# Mutating a minibinder against 3-dehydroquinate dehydratase

The surface this binder covers on 3-dehydroquinate dehydratase from Proteus mirabilis is mostly loops and short helices, where hydrophobic side chains lie among asparagines, serines and arginines. The 93-residue minibinder meets it with its second and third helices.

Target sequence: MSENFHILLLNGPNLNLLGTREPETYGHLTLNDIVQSLSADAQALNVKLTHFQSNAEHELINKIHAARGNVDYILINPAAFTHTSVALRDALLGVNIPFIEIHLSNVYSREPFRHHSYLSDIATGVICGLGAEGYRFALQAAVNRLS

Starting binder: GEFKYESKSELIKEAVEEMNKFLEERLAEYKELVEKEGLSDEQKVNILIFYGEEIDEIYAEYAMRAESEEEKEELFEAYNEFMEHFIKELNKI

Predicted starting complex, target first:
Amino acid sequence: MSENFHILLLNGPNLNLLGTREPETYGHLTLNDIVQSLSADAQALNVKLTHFQSNAEHELINKIHAARGNVDYILINPAAFTHTSVALRDALLGVNIPFIEIHLSNVYSREPFRHHSYLSDIATGVICGLGAEGYRFALQAAVNRLS
Amino acid sequence: GEFKYESKSELIKEAVEEMNKFLEERLAEYKELVEKEGLSDEQKVNILIFYGEEIDEIYAEYAMRAESEEEKEELFEAYNEFMEHFIKELNKI
Repeated sequence: MSENFHILLLNGPNLNLLGTREPETYGHLTLNDIVQSLSADAQALNVKLTHFQSNAEHELINKIHAARGNVDYILINPAAFTHTSVALRDALLGVNIPFIEIHLSNVYSREPFRHHSYLSDIATGVICGLGAEGYRFALQAAVNRLS
Repeated sequence: GEFKYESKSELIKEAVEEMNKFLEERLAEYKELVEKEGLSDEQKVNILIFYGEEIDEIYAEYAMRAESEEEKEELFEAYNEFMEHFIKELNKI
């Protein structure tokens, strides 16, 4: 049996609020729904997927540190920390694990570019504007690069 | 209703004012869209995502100007409270 790769999904502040109110209005698109769909994809691709969401910067950093030597690829939607967290950037550089940056909406449809990403220049790539499917494409991209 | 957050920090007061301007403008915009055209569930989710990311950008702008740890912590608290307030107000429409 081939050794399974391990992919870690990280989600930043307030992504846990996605679709938490009035299911009839939002259907069933929650962060949990996205994670469950992604876990099914990971199983079909024969990779291990773990996930973590936090509003606390230090908790995300701790997860990144713990990934050293154990995780082969990171998928991260940094949310508000995209624009503010040098510490998150430094953690990702320090563990030297490749990662893909994810945003649900098209960040480039908003002007101006005064709020840059601290992660985008060191990521393998950036996927934005594709909603929940962006997570699925990022997972596939990571698996392809590991294969 | 108006988002209320008490602070002695002039930066936080300024941020809260911008948050309330955003709230007023986006609730009016959303109400007009719902009343004029109706929105599918998918459209509502996409609009909420877009507004949430705009709130993140407001936070980021003021976070870059915060100078003390206490001010950074207070701003993040206000931002999180505003996000919940905004979703609650939008859901009334």

All structures here, and all verdicts on whether binding rises, falls or holds, are computed rather than measured. Each variant mutates the baseline, meaning the best binder so far.

## Met83Phe

Met83, on binder helix 3, rests against target Asn14. Could you say whether Met83Phe is likely to hurt the interaction?

Result: No, it is predicted to help greatly, and the variant becomes the baseline. Phe83 keeps target Asn14 and adds Leu17 and Leu18, suggesting that its ring covers a hydrophobic patch. Elsewhere, binder Glu61 gains a salt bridge to target Arg114.

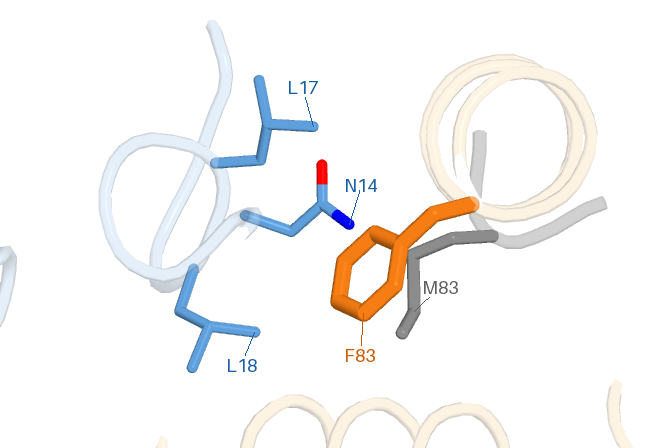
Met83Phe is shown with the old side chain gray, the new one orange, and target Asn14, Leu17 and Leu18 blue. The close-ups each come from a single predicted structure, whose polar contacts are dashed; the text counts only contacts that most of the models share.

## Tyr30Arg + Asp56Val

Tyr30, on binder helix 1, has no steady target contact, while Asp56 on helix 2 touches target Ala80. Any binding penalty from Tyr30Arg + Asp56Val?

Result: Yes, a large predicted penalty. The complex cannot be modelled reliably, so there are no contacts to interpret, and neither mutation can be singled out.

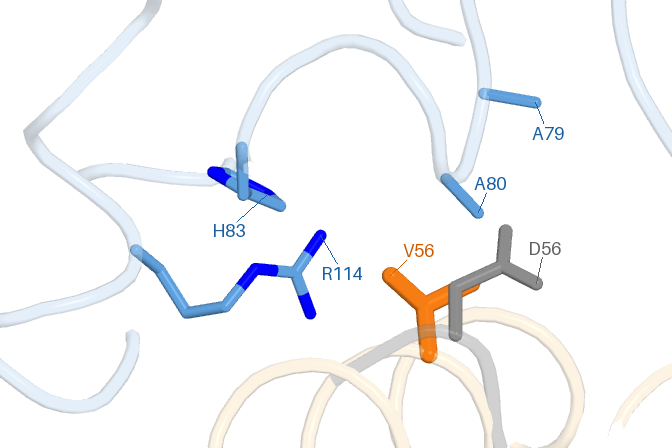
Asp56Val is shown with target Ala79, Ala80, His83 and Arg114.

## Asp41Asn

Asp41, on binder helix 2, grazes target Thr25 and Tyr26. What does Asp41Asn do to binding?

Result: It leaves predicted binding about unchanged. Asn41 settles against both residues and hydrogen-bonds to the target Thr25 backbone, to no evident benefit. The baseline stays.

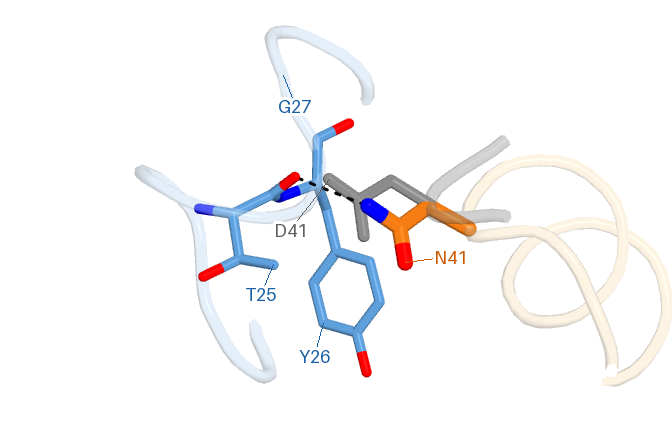
Asp41Asn appears with target Thr25, Tyr26 and Gly27.

## Asp41Thr

Will the target be bound less tightly after Asp41Thr replaces the same lightly engaged aspartate?

Result: No, about equally tightly in the prediction. Thr41 hydrogen-bonds to target Glu22, perhaps merely replacing a bond to water. Asp41 is retained.

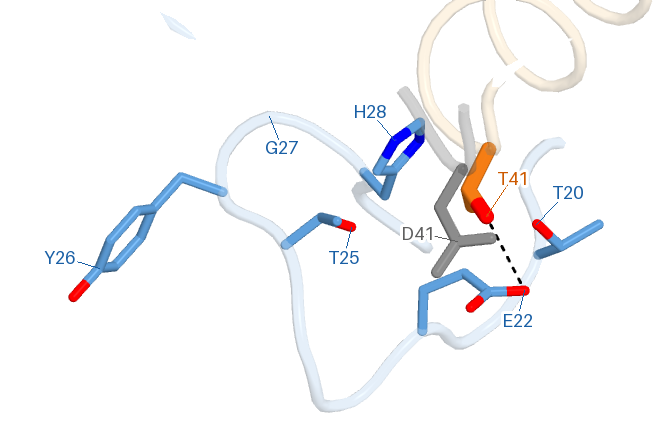
Asp41Thr appears with target loop residues including Glu22, Thr25 and Tyr26.

## Ala63Leu

Ala63, on binder helix 2, only just reaches target Thr84. Is the Ala63Leu variant worse at binding than the baseline?

Result: Yes, it is predicted to be far worse. Leu63 makes fuller contact with target Thr84, which does not explain the loss. There may be too little room for the larger side chain.

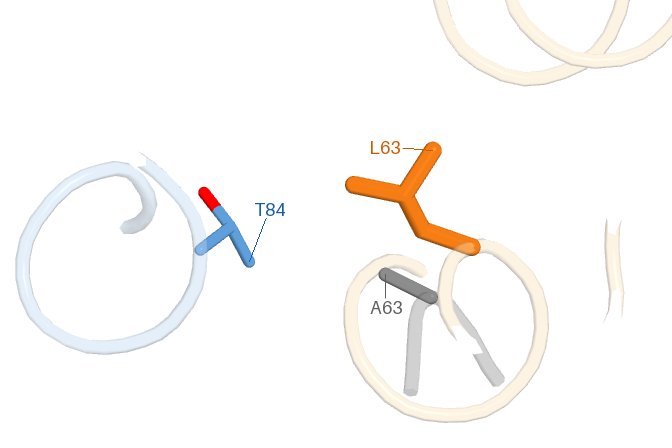
Ala63Leu is shown beside target Thr84.

## Glu42Arg + Glu61Pro

On binder helix 2, Glu42 has no lasting target contact, while Glu61 touches target Phe113 and pairs with Arg114. Is Glu42Arg + Glu61Pro likely to hurt the interaction?

Result: Yes, it is predicted to hurt badly. Neither new residue engages the target, and binder Tyr59 and Ala60 lose target Thr84 and His83, respectively. Proline removes the salt bridge and probably distorts the helix, though its effect is not isolated.

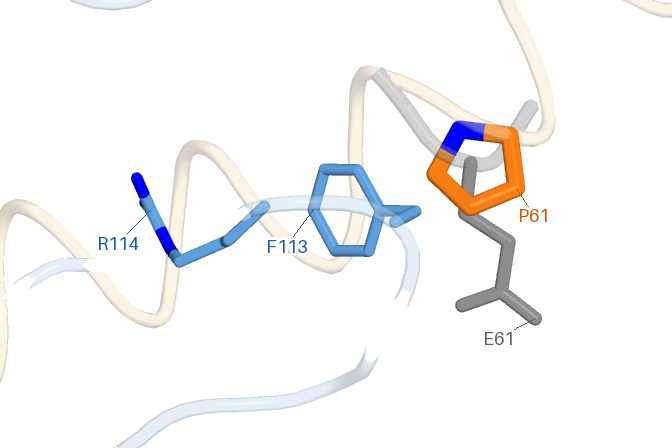
Glu61Pro is shown with target Phe113 and Arg114.

## Ile49Leu + Glu61Leu

Ile49, on binder helix 2, lies against target Leu104, and binder Glu61 meets target Phe113 and Arg114. Any binding penalty from Ile49Leu + Glu61Leu?

Result: Yes, a heavy one is computed. Leu49 reaches target Leu18 as well as Leu104, while Leu61 keeps only target Phe113. The lost salt bridge may matter, as may the altered shape at position 49.

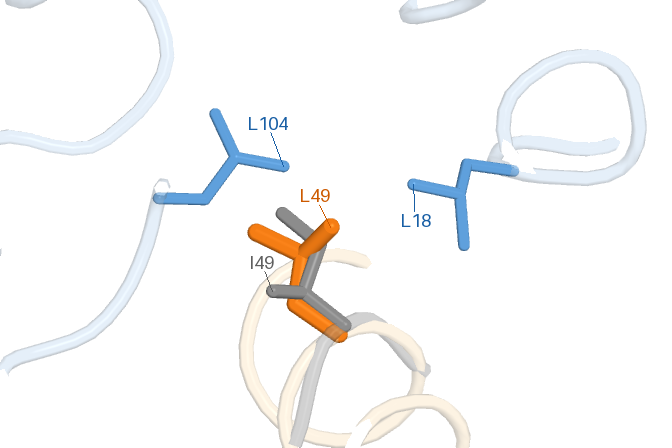
Ile49Leu appears with target Leu18 and Leu104.

## Asp56Leu

Binder Asp56 sits against target Ala80. What does Asp56Leu do to binding?

Result: It sharply impairs predicted binding. Leu56 touches target Ala80 and Arg114, and that arginine trades its salt bridge with binder Glu61 for one with Glu53. A hydrophobic replacement for the aspartate may disturb this charged neighbourhood.

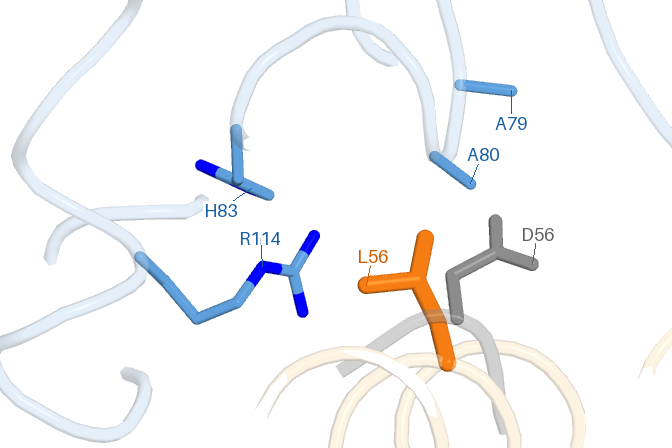
Asp56Leu appears with target Ala79, Ala80, His83 and Arg114.

## Leu48Gln + Asn80Leu

Leu48, on binder helix 2, leans on target Tyr26, and Asn80 on helix 3 hydrogen-bonds to target Asn14. Will the target be bound less tightly after Leu48Gln + Asn80Leu?

Result: No, tighter binding is predicted, and both mutations enter the baseline. Gln48 hydrogen-bonds to the target Gly19 backbone, Leu80 contacts target Asn55, and binder Asn91 bonds to the target Thr20 backbone. Glutamine may suit the loop's exposed backbone, but either mutation could account for the gain.

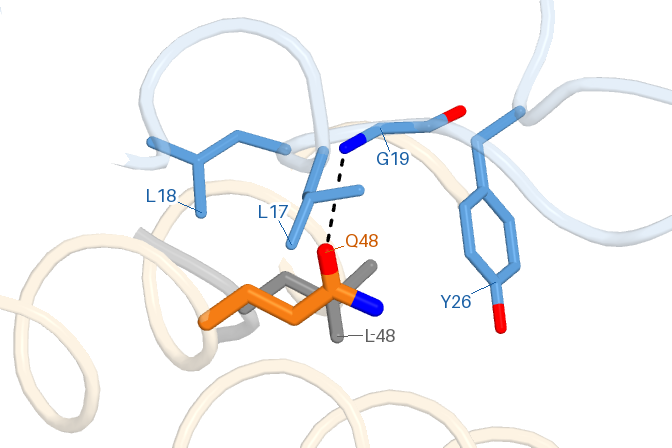
Leu48Gln is shown with target Leu17, Leu18, Gly19 and Tyr26.

## Glu53Asn

Glu53, on binder helix 2, hydrogen-bonds to target Ser105 and forms a salt bridge with Arg110. Is the Glu53Asn variant worse at binding than the baseline?

Result: No, their predicted binding is comparable. Asn53 gives up those bonds and simply touches target Arg110. The bonds may only just repay the cost of shedding water. The baseline keeps Glu53.

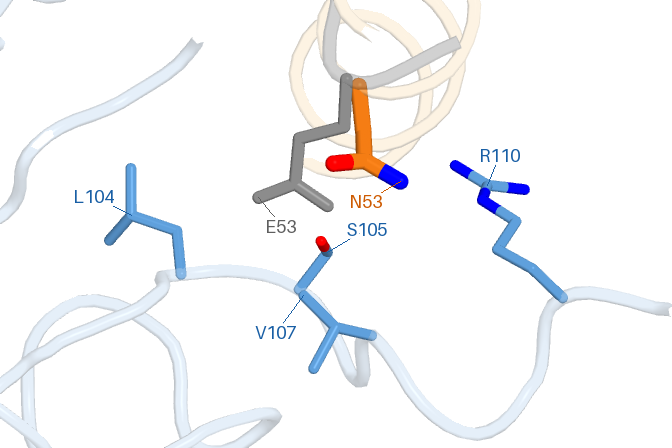
Glu53Asn is shown with target Leu104, Ser105, Val107 and Arg110.

## Val45Leu

Val45, on binder helix 2, contacts target Gly19, Tyr26 and Leu29. Would you expect Val45Leu to hurt the interaction?

Result: No, it is predicted to help, and it joins the baseline. Leu45 meets target Leu18, Leu29, Thr30 and Leu31, so its extra reach plausibly improves hydrophobic packing. Binder Asp41 shifts from target Tyr26 to Gly27 and His28.

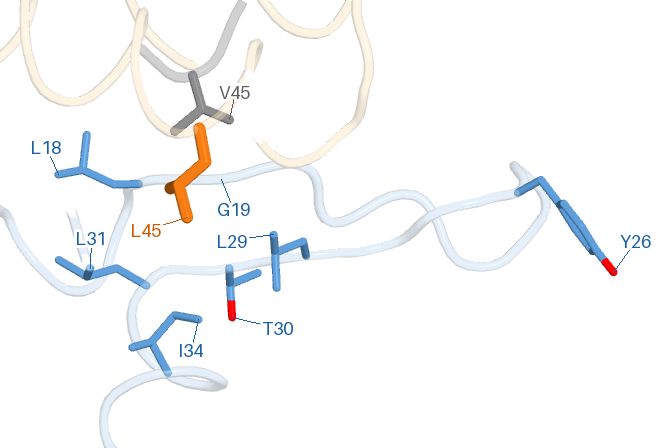
Val45Leu appears with target residues including Leu18, Leu29, Thr30 and Leu31.

## Asp41Ser

Binder Asp41 now touches target Gly27 and hydrogen-bonds to the His28 backbone. Any binding penalty from Asp41Ser?

Result: None is predicted, and no bonus either, so the baseline stands. Ser41 bonds to the target Gly27 backbone and touches His28, apparently an even exchange.

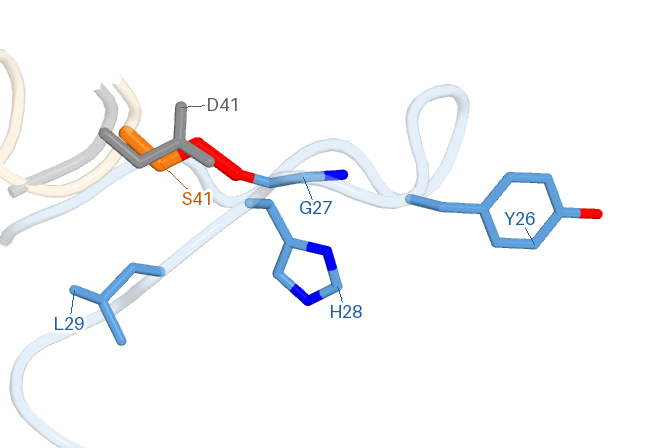
Asp41Ser appears with target Tyr26, Gly27, His28 and Leu29.

## Lys44Met + Glu54Met

On binder helix 2, Lys44 brushes target Thr20 and Glu54 brushes target Arg110. What does Lys44Met + Glu54Met do to binding?

Result: It leaves modelled binding much the same and is not kept. Met44 grazes target Arg21 and Met54 grazes target Arg110, so both positions seem too peripheral to matter much.

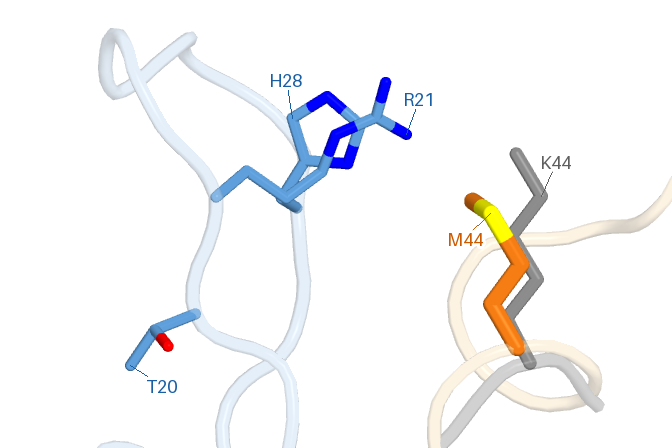
Lys44Met is shown with target Thr20, Arg21 and His28.

## Phe50Asp

Phe50, on binder helix 2, has only glancing contact with target Ser105, Ser109 and Arg110. Will the target be bound less tightly after Phe50Asp?

Result: No, about equally tight binding is expected, and Phe50 stays. Asp50 skims target Ser105 and Arg110 without forming a salt bridge, suggesting that neither ring nor charge contributes much.

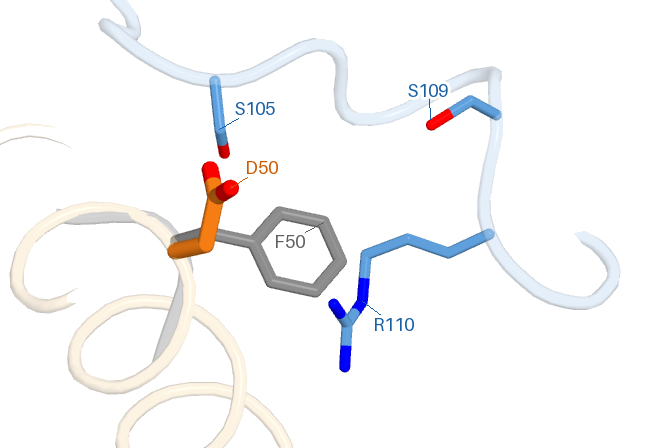
Phe50Asp is shown with target Ser105, Ser109 and Arg110.

## Ile87Pro

Ile87, on binder helix 3, lightly touches target Leu17 and Leu18. Is the Ile87Pro variant worse at binding than the baseline?

Result: Yes, far worse in the prediction. Pro87 still grazes target Leu17, so little changes locally. Proline lacks the backbone hydrogen that a helix needs, and it probably disrupts the segment carrying binder Phe83.

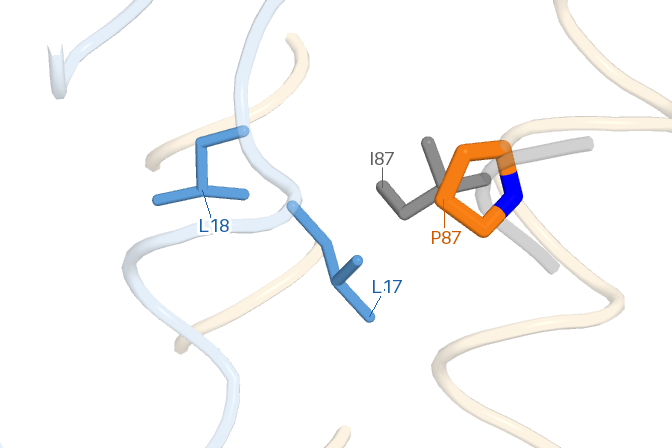
Ile87Pro appears with target Leu17 and Leu18.

## Phe83Leu

Binder Phe83 covers target Asn14, Leu17 and Leu18. Is Phe83Leu likely to hurt the interaction?

Result: Yes, the predicted harm is large. Leu83 keeps target Asn14 and Leu17 but misses Leu18, and binder Tyr79 loses its hydrogen bond to target Asn14. Hydrophobicity without the ring's breadth appears insufficient.

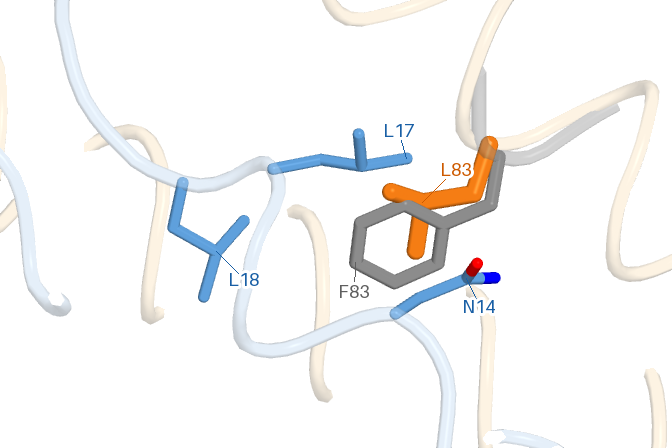
Phe83Leu appears with target Asn14, Leu17 and Leu18.

## Asp41Thr on the current baseline

With Gln48, Leu80 and Leu45 in the binder, Asp41 engages target Gly27 and the His28 backbone. Any binding penalty from Asp41Thr in this setting?

Result: None is computed, nor any bonus, and the baseline holds. Thr41 keeps target Gly27 but loses the hydrogen bond, which seems dispensable.

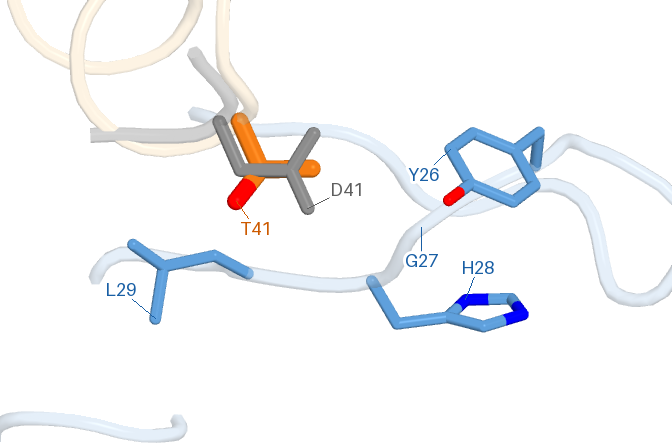
Asp41Thr is shown with target Tyr26, Gly27, His28 and Leu29.

## Phe83Gln

Phe83Gln puts a polar amide where the binder's ring meets target Asn14, Leu17 and Leu18. What does that do to binding?

Result: It severely impairs predicted binding. Gln83 hydrogen-bonds to target Asn14 but loses both leucines, while binder Tyr79 loses its own bond to that asparagine. The new polar contact apparently cannot replace the ring's packing.

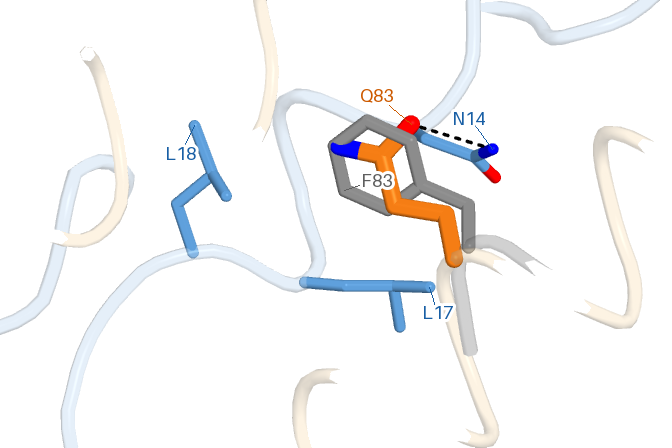
Phe83Gln is shown with target Asn14, Leu17 and Leu18.

## Asp41Gly

Asp41Gly removes the binder side chain beside target Gly27 and His28. Will the target be bound less tightly?

Result: No, predicted binding is about equally tight, and the baseline is unchanged. The Gly41 backbone hydrogen-bonds to that of target Gly27, suggesting that no particular side chain is needed here.

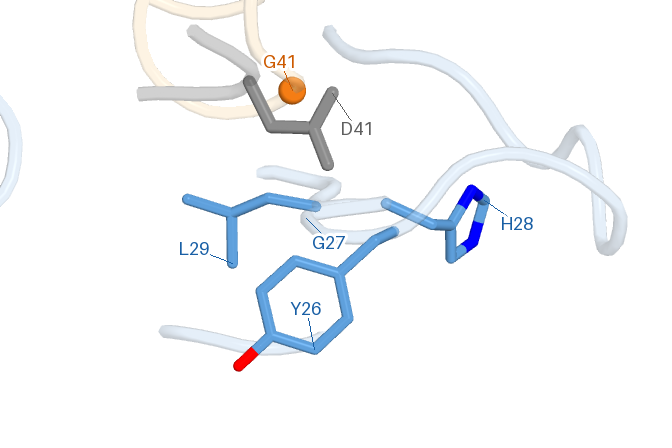
Asp41Gly appears with target Tyr26, Gly27, His28 and Leu29.

## What does this target want from a binder?

The best design overall carries Val45Leu + Leu48Gln + Asn80Leu + Met83Phe. It is predicted to bind far better than the start, and its interface is modelled with confidence.

Final binder: GEFKYESKSELIKEAVEEMNKFLEERLAEYKELVEKEGLSDEQKLNIQIFYGEEIDEIYAEYAMRAESEEEKEELFEAYLEFFEHFIKELNKI

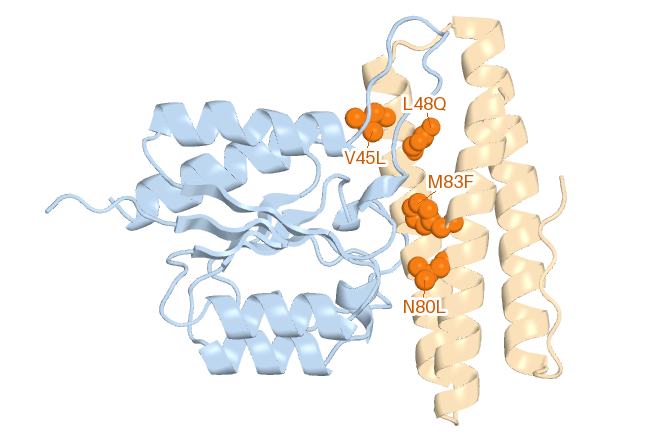
The whole final complex shows the target in pale blue and the binder in pale orange, with side chains that differ from the start as orange spheres.

Above all, the predictions favor covering the target's leucines. At binder position 83, phenylalanine spans target Asn14, Leu17 and Leu18, and it fares far better than methionine, leucine or glutamine. At position 45, leucine is preferred to valine against target Leu18, Leu29 and Leu31. Binder Gln48 and Leu80 are favored as a pair, the first bonding to the target Gly19 backbone and the second resting on target Asn55.

Binder Phe76 and Tyr79 add aromatic contacts around target Pro13, and binder Glu57 pairs with target Arg110, though no variant tests these positions. Binder positions 41, 44, 50, 53 and 54 tolerate the mutations tried, so a modelled hydrogen bond or salt bridge does not always signal an important residue.

The predictions favor keeping the binder's small Ala63 and acidic Asp56, avoiding leucine at either site. The case for keeping Ile49 and Glu61 is weaker, since they change only in double mutants and Glu61 has no steady contact in the final complex. Proline is best avoided in both contacting helices, even at a position that scarcely reaches the target.